Q: What surface does this nanobody cover on its target, a cytochrome b5 heme-binding domain-containing protein?

Target: MGNAMPNAPRSPFSLPRSSSSRREDKSVDSSPTVFTSSELAQFTGEKKQPIYISLASVVYDASSMREVYGPGGESHHLAGKDASRALALSSFSARDLNDLELSDLGGAQLRQLDTWVKRFREEYNFPVVGRLILKQDMTKEELRRFNGVDNVRHTCLVALNGVIYDVTANGWDHYGPDGTYSLFAGRDASVALARMSLDPEVLDDANLDELTEEERKTLADWSTRFQQKYSVVGKLLD

Starting binder: QVQLVESGGGLVQVGGSLRLSCVVSGSIFSRGTVGWYRQAPGKRREMVADISSKGDTIYAGSVKGRFTISRDNAKKTSYLQMNNVKPEDTGVYYCRLLYKDSYWGQGTQVTVSS

Predicted starting complex, target first:
């Protein structure tokens, strides 16, 4: 029943124990498999490996269409890669593979990406095998759009103690647009969490030197919790 | 046995129009995605346009607004209407039917001349 740590700080932002899901909390028994770009790159259909392709941050198993996506196939260049930008643009450029920046795409290109997603899911019936996680160091300015709303993939990132975390999968109920802590999405929440504050004026505050010893312990505790629950994206550069 | 036969290629002046046809033998036509690809000398074969079994279309950026793909399931035929053609459109155009596997035609030459 009581599985809180003895020294865990009390927080006005405390997450509900019941989570937003009916599944019992132990029930993240099917956490989604997460891939980095380097891990994904192994799955090209070489040496009896499956063929994985990421589209809109979702990783699909394209092995049923080996003649198309496997070695020697006309679309083999997509195997083991994120193809979102390449397919949205109908591009064969290597620069458009594993490029997760989609904010410059217009509505027609985004609709083309949606058409490809529907083909993978509904026409080709490729199974989903996991998610592709972003690995990128960022400034606070670059981080701002990752608030679950202002980016095509609805990625939600929070920076804490110099580290950027992907809270999209396991933190959506808290940090997503309808969550209690949605203010922190796309922001540096170090000072806010250290002080247990929802005051927007402390967001993106880089001055950790002004924290008390107790606030530093609170920040350290939050950092431990984030590291245990969320995947690291990269370092906050400023 | 699935066979694809392209027709309609030839010589066309810059800014002109040309209509390619692909007739497919076999009942799987209505279930597959039909595509048009092209290959210029010394370059890889690239997708030009395709149309899914549900009628959704995708176009290469270089041809969007100039080319139109369509299909007639009763005639087992796909059409590629090429308008406002450019020298860069010169190449061999291949029809592909994708249903679990790819089936390719032999290609038809399009040459855009000034």
């Amino acid at each position: 029943m009581g599985n809180a740590m003895p020294n865990a700080p009390r927080s006005p932002f405390s997450l509900p124990r019941s989570s937003s899901s009916r599944r019992e909390d132990k029930s993240v028994d099917s956490s989604p498999t997460v891939f980095t770009s380097s891990e994904l790159a192994q799955f090209t259909g070489e040496k009896k490996q499956p063929i994985y392709i990421s589209l809109a941050s979702v990783v699909y198993d394209a092995s049923s269409m080996r003649e198309v996506y496997g070695p020697g196939g006309e679309s083999h260049h997509l195997a083991g890669k994120d193809a979102s930008r390449a397919l949205a643009l109908s591009s064969f450029s290597a620069r458009d593979l594993n490029d997760l920046e989609l904010s410059d795409l217009g509505g027609a290109q985004l609709r083309q990406l949606d058409t490809w997603v529907k083909r993978f899911r509904e026409e080709y019936n490729f199974p989903v095998v996991g998610r592709l996680i972003l690995k990128q160091d960022m400034t606070k300015e670059e981080l701002r759009r990752f608030n679950g709303v202002d980016n095509v993939r609805h990625t939600c990132l929070v920076a804490l103690n110099g580290v950027i975390y992907d809270v999209t999968a396991n933190g959506w109920d808290h940090y997503g647009p309808d969550g209690t802590y949605s203010l922190f999405a796309g922001r540096d929440a170090s000072v806010a969490l250290a002080r247990m504050s929802l005051d927007p004026e402390v967001l993106d505050d880089a001055n950790l030197d002004e924290l008390t010893e107790e606030e530093r312990k609170t920040l350290a505790d939050w950092s431990t919790r984030f590291q245990q629950k969320y995947s690291v994206v990269g370092k906050l550069l400023d | 046995q699935v066979q694809l036969v392209e027709s309609g290629g030839g010589l066309v002046q810059v800014g002109g129009s040309l209509r390619l046809s692909c007739v497919v033998s076999g009942s799987i036509f209505s279930r597959g995605t039909v595509g048009w690809y092209r290959q210029a000398p010394g370059k890889r074969r690239e997708m030009v346009a395709d149309i899914s079994s549900k009628g959704d279309t995708i176009y290469a950026g270089s041809v969007k607004g100039r080319f139109t793909i369509s299909r007639d399931n009763a005639k087992k035929t796909s059409y590629l209407q090429m308008n406002n053609v450019k020298p860069e459109d010169t190449g061999v155009y291949y029809c592909r039917l994708l249903y679990k596997d790819s089936y390719w035609g032999q290609g038809t030459q399009v040459t855009v001349s000034s």

A: A largely helical, highly charged patch. Binder I58 in CDR2 nestles among target Q112, T115, W116 and R119, while binder L98 in CDR3 rests against target M65 and Y124. Binder D50, K54 and R96 form salt bridges with target R119, E122 and E74, respectively. All structures and binding effects here are model predictions, and experiments might show otherwise.

Q: For the first step, which binds more strongly, the L98Y variant or the starting binder?

A: The starting binder is predicted to, so it remains the working design. Leucine's contacts with target M65 and Y124 give way to an uncertain pose. Tyrosine may be too bulky or polar there.

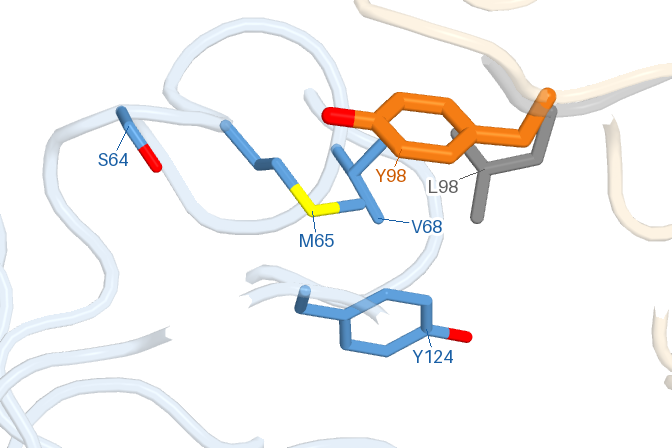
L98Y near target M65 and Y124, with the old side chain gray, the new one orange and target residues blue. The close-ups each come from a single predicted structure, whose polar contacts are dashed; some don't hold up in repeat predictions, and the text doesn't count them.

Q: How would binding shift with T57Y+I58S+S102N?

A: It is predicted to weaken. Binder T57 only grazes target R119, but binder I58 is well packed and S102 hydrogen-bonds to target E74. The variant cannot be placed reliably. Losing isoleucine's hydrophobic bulk is a plausible cost, though no mutation is isolated.

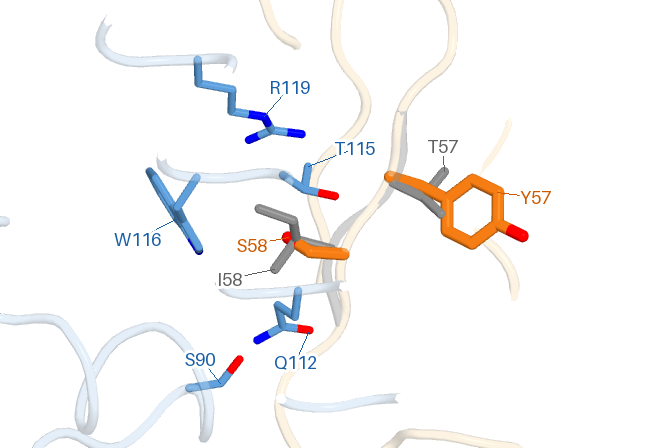
I58S and T57Y near target Q112, T115, W116 and R119.

Q: Would T33K, in CDR1, strengthen the binder's grip?

A: No, the modelled grip weakens. Threonine hydrogen-bonds to target E123, and lysine's contacts are unresolved. Its charge might suit that glutamate, but its long chain could crowd or repel nearby target R119.

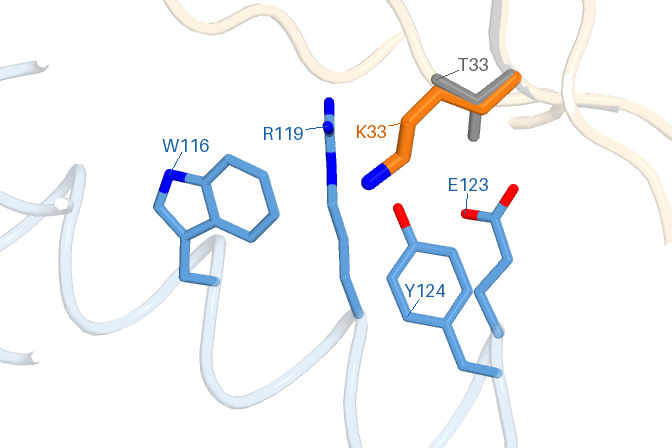
T33K near target R119, E123 and Y124.

Q: Does I58L improve affinity?

A: No, predicted affinity drops, with no dependable pose. Leucine matches isoleucine in size but branches differently, suggesting that shape matters against target T115, W116 and R119.

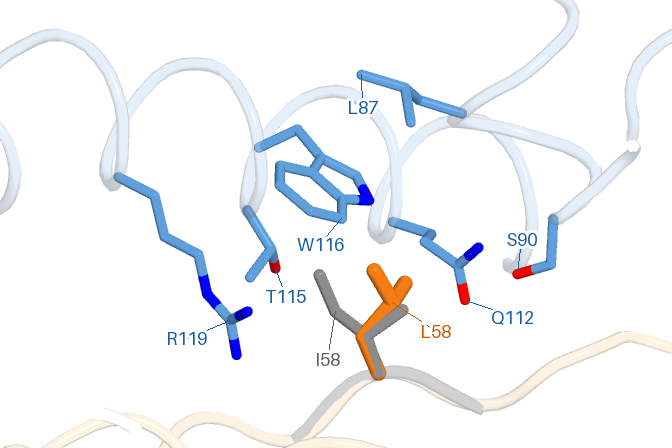
I58L among target Q112, T115, W116 and R119.

Q: What is the effect of S53N, in CDR2, on affinity?

A: Computed affinity decreases. Serine only brushes target E123 and asparagine's placement is uncertain, so the contacts do not explain the loss.

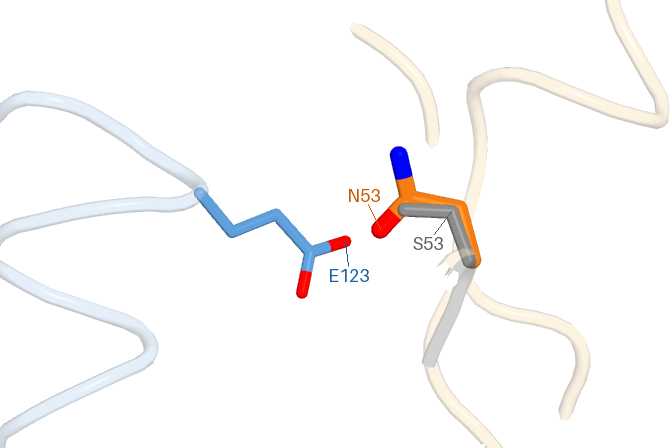
S53N beside target E123.

Q: Does S102G, in CDR3, disrupt association with the target?

A: Yes, association is predicted to suffer. The new pose is unclear, but glycine has no hydroxyl to hydrogen-bond with target E74 as serine does, and it may loosen the loop.

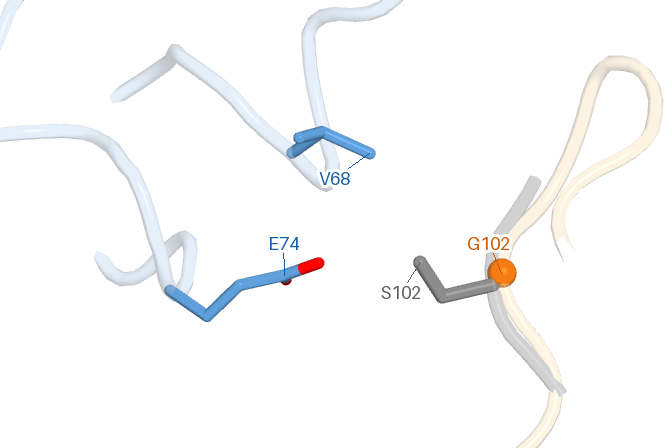
S102G near target V68 and E74.

Q: Rank D101L against the working design: which binds more strongly?

A: The variant is predicted to be stronger and becomes the working design. The CDR3 aspartate holds a negative charge close to negative target E67, whereas leucine packs against that residue. Relief of repulsion is the likely benefit.

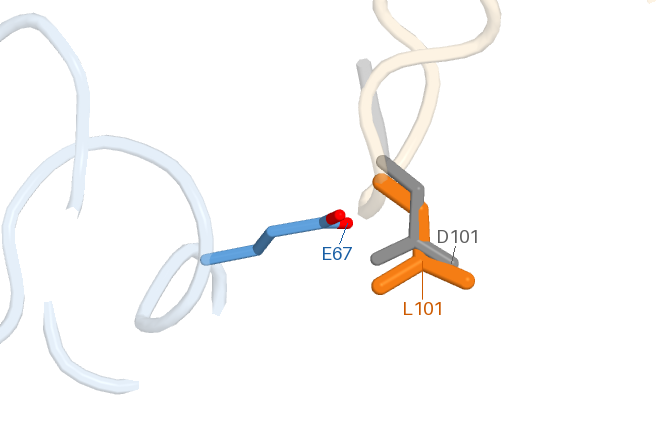
D101L beside target E67.

Q: How would binding shift if the binder took on G32A+T33V+Y59G?

A: It is expected to strengthen, and all three mutations carry forward. Binder V33 trades threonine's hydrogen bond for packing against target R119 and E123, while binder A32, like the glycine, hardly reaches target E123. Binder Y59 by now only skims target S90 and Q112, whereas glycine makes backbone hydrogen bonds to both, perhaps by approaching more closely. Binder D56 also gains packing and a salt bridge with target K118. No single mutation can take the credit.

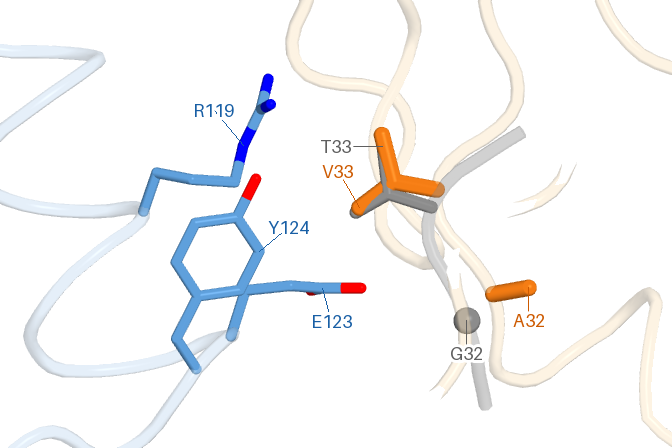
T33V and G32A near target R119, E123 and Y124.

Q: Would I58E tighten the grip?

A: No, the predicted grip is far weaker. Glutamate has no reliable placement, and it probably brings an ill-suited charge to where isoleucine packs against target W116, even with positive target R119 nearby.

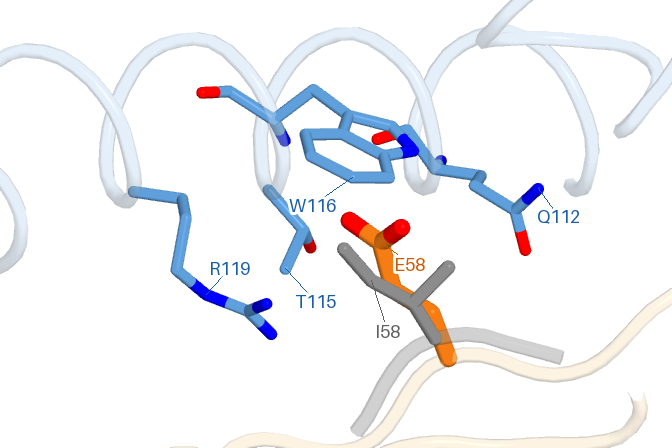
I58E among target Q112, T115, W116 and R119.

Q: Tell me whether V33I+D50Q+S52N improves affinity.

A: No, computed affinity drops sharply, leaving the pose in doubt. All three original residues contact target R119, with binder V33 and S52 packing against it and binder D50 pairing with its charge. Neutral glutamine cannot keep that salt bridge, and the other two larger side chains may crowd the arginine. Their effects cannot be separated.

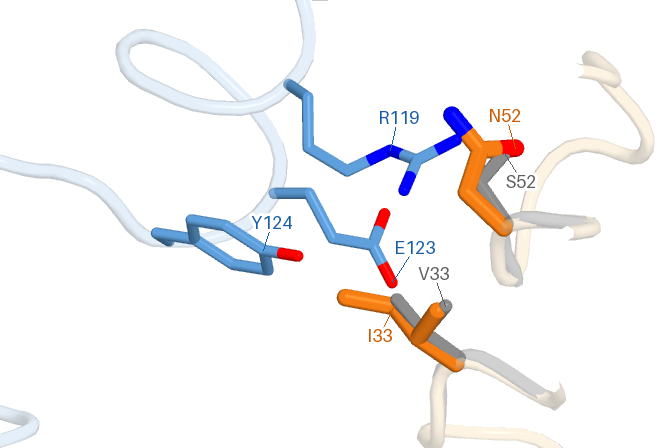
V33I and S52N near target R119, E123 and Y124.

Q: Evaluate the effect of A32V+S53Y+T57V on affinity.

A: Predicted affinity decreases greatly. In the working design, binder S53 now hydrogen-bonds to target E123 through both backbone and side chain, while binder A32 and T57 lightly touch target E123 and T115, respectively. Tyrosine might spoil those bonds, but the new contacts are unknown and any of the three could contribute.

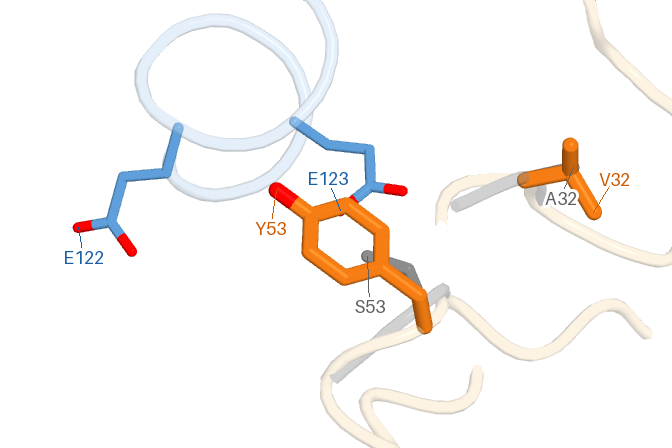
S53Y and A32V near target E122 and E123.

Q: Does L98I disrupt association?

A: Yes, severely in the prediction, with no trustworthy pose. Isoleucine branches nearer the backbone and may miss leucine's fit against target M65 and Y124. Together with the tyrosine result, this suggests a strict shape preference.

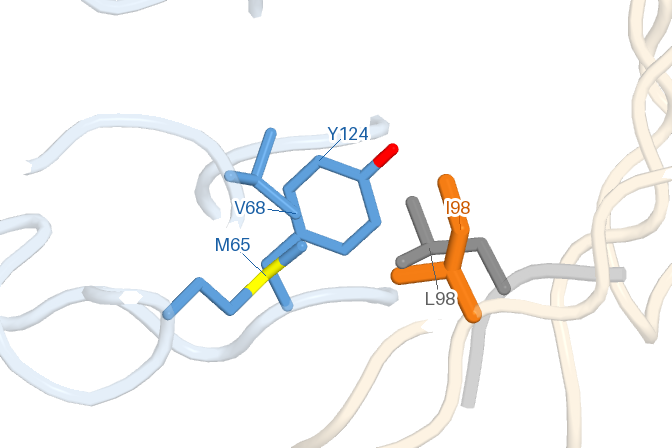
L98I near target M65, V68 and Y124.

Q: Which binds more strongly, L98F+K100Y+L101F or the working design?

A: The working design, by a wide predicted margin. Binder K100 scarcely meets target M65 and E67, but both leucines make packing contacts. Three aromatic rings may overfill this part of the interface, although their positions are unresolved.

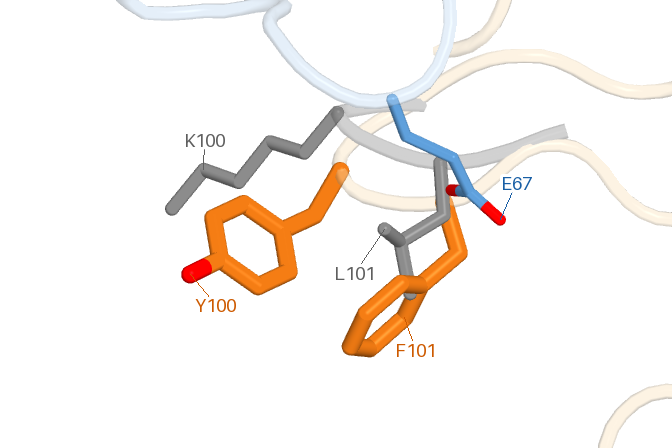
K100Y and L101F near target E67.

Q: How would binding shift with L101K?

A: It is predicted to strengthen, so lysine enters the working design. Like leucine, it packs against target E67. Its positive charge plausibly adds attraction to that glutamate, though no salt bridge appears.

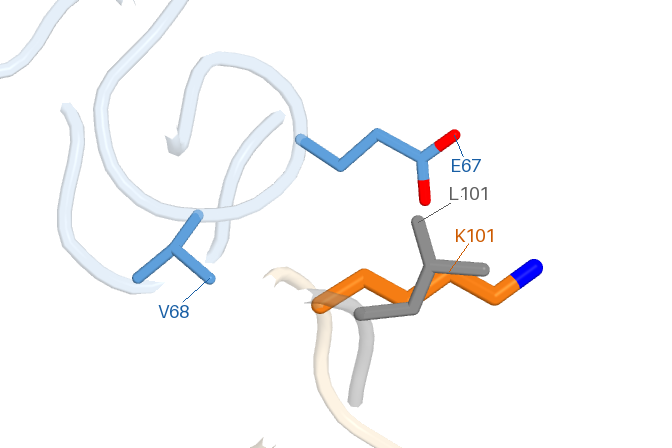
L101K near target E67 and V68.

Q: Would I58V+K101Y+S102P strengthen the grip?

A: No, the modelled grip weakens greatly, and no clear pose emerges. Valine offers less bulk against target W116, tyrosine removes the positive charge near target E67, and proline lacks serine's hydrogen-bond donor for target E74. Each could contribute.

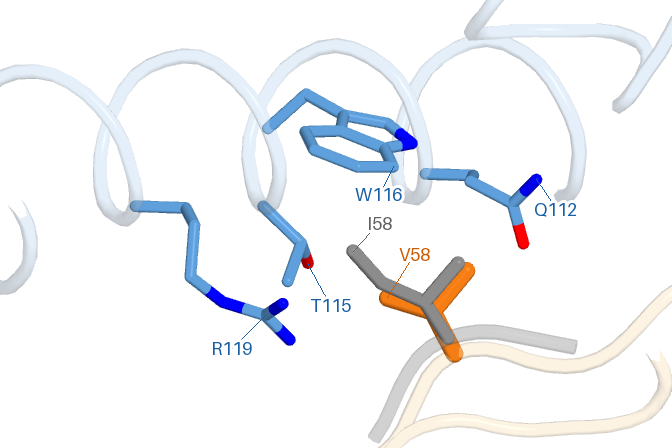
I58V among target Q112, T115, W116 and R119.

Q: Does R31I+A32I+I58W improve affinity?

A: No, predicted affinity falls steeply. Binder R31 and A32 make only glancing contact with target E123. Tryptophan may be too large for isoleucine's place beside target W116, but with three mutations and an uncertain pose, that remains an inference.

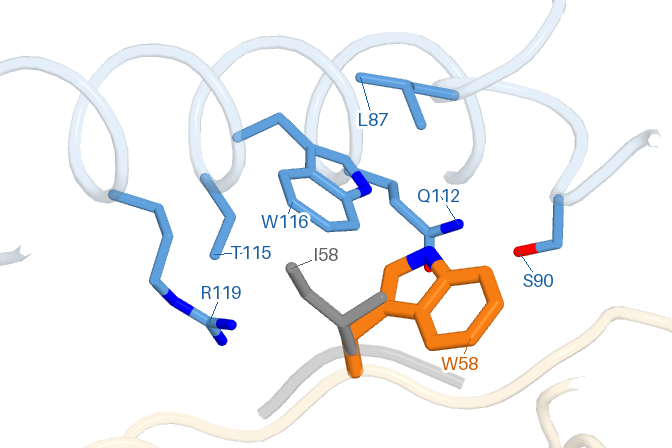
I58W among target Q112, T115, W116 and R119.

Q: Which design comes out best overall?

A: The one carrying G32A+T33V+Y59G+D101K. It is predicted to bind far better than the starting nanobody, and its interface is modelled with confidence.

Final binder: QVQLVESGGGLVQVGGSLRLSCVVSGSIFSRAVVGWYRQAPGKRREMVADISSKGDTIGAGSVKGRFTISRDNAKKTSYLQMNNVKPEDTGVYYCRLLYKKSYWGQGTQVTVSS

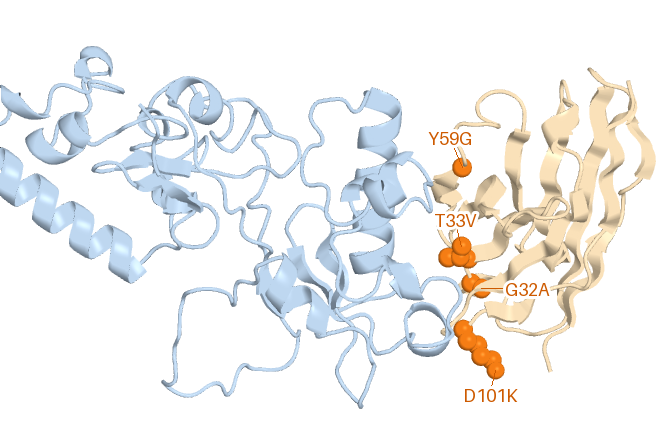
The whole final complex, with the target pale blue, the binder pale orange and side chains that differ from the start as orange spheres.

Q: What does this target want from a binder?

A: The predictions favor two closely fitted hydrophobic residues: binder I58 against target Q112, T115, W116 and R119, and binder L98 against target M65 and Y124.

Around them, they favor complementary charges. Binder D50 pairs with target R119, binder D56 with target K118 and binder R96 with target E74. Beside target E67, binder position 101 fares best as lysine, then leucine, then aspartate.

Small residues supply hydrogen bonds, from binder S53 to target E123, binder S102 to target E74 and binder G59 to target S90 and Q112. Binder V33 packs against target R119 and E123, and the binder's framework R44 against target F92. Binder A32, V33 and G59 are supported only as a set.

The predictions argue against a negative charge facing target E67, lysine at binder position 33, replacing either of those serines, and reshaping binder I58 or L98, even by swapping leucine and isoleucine.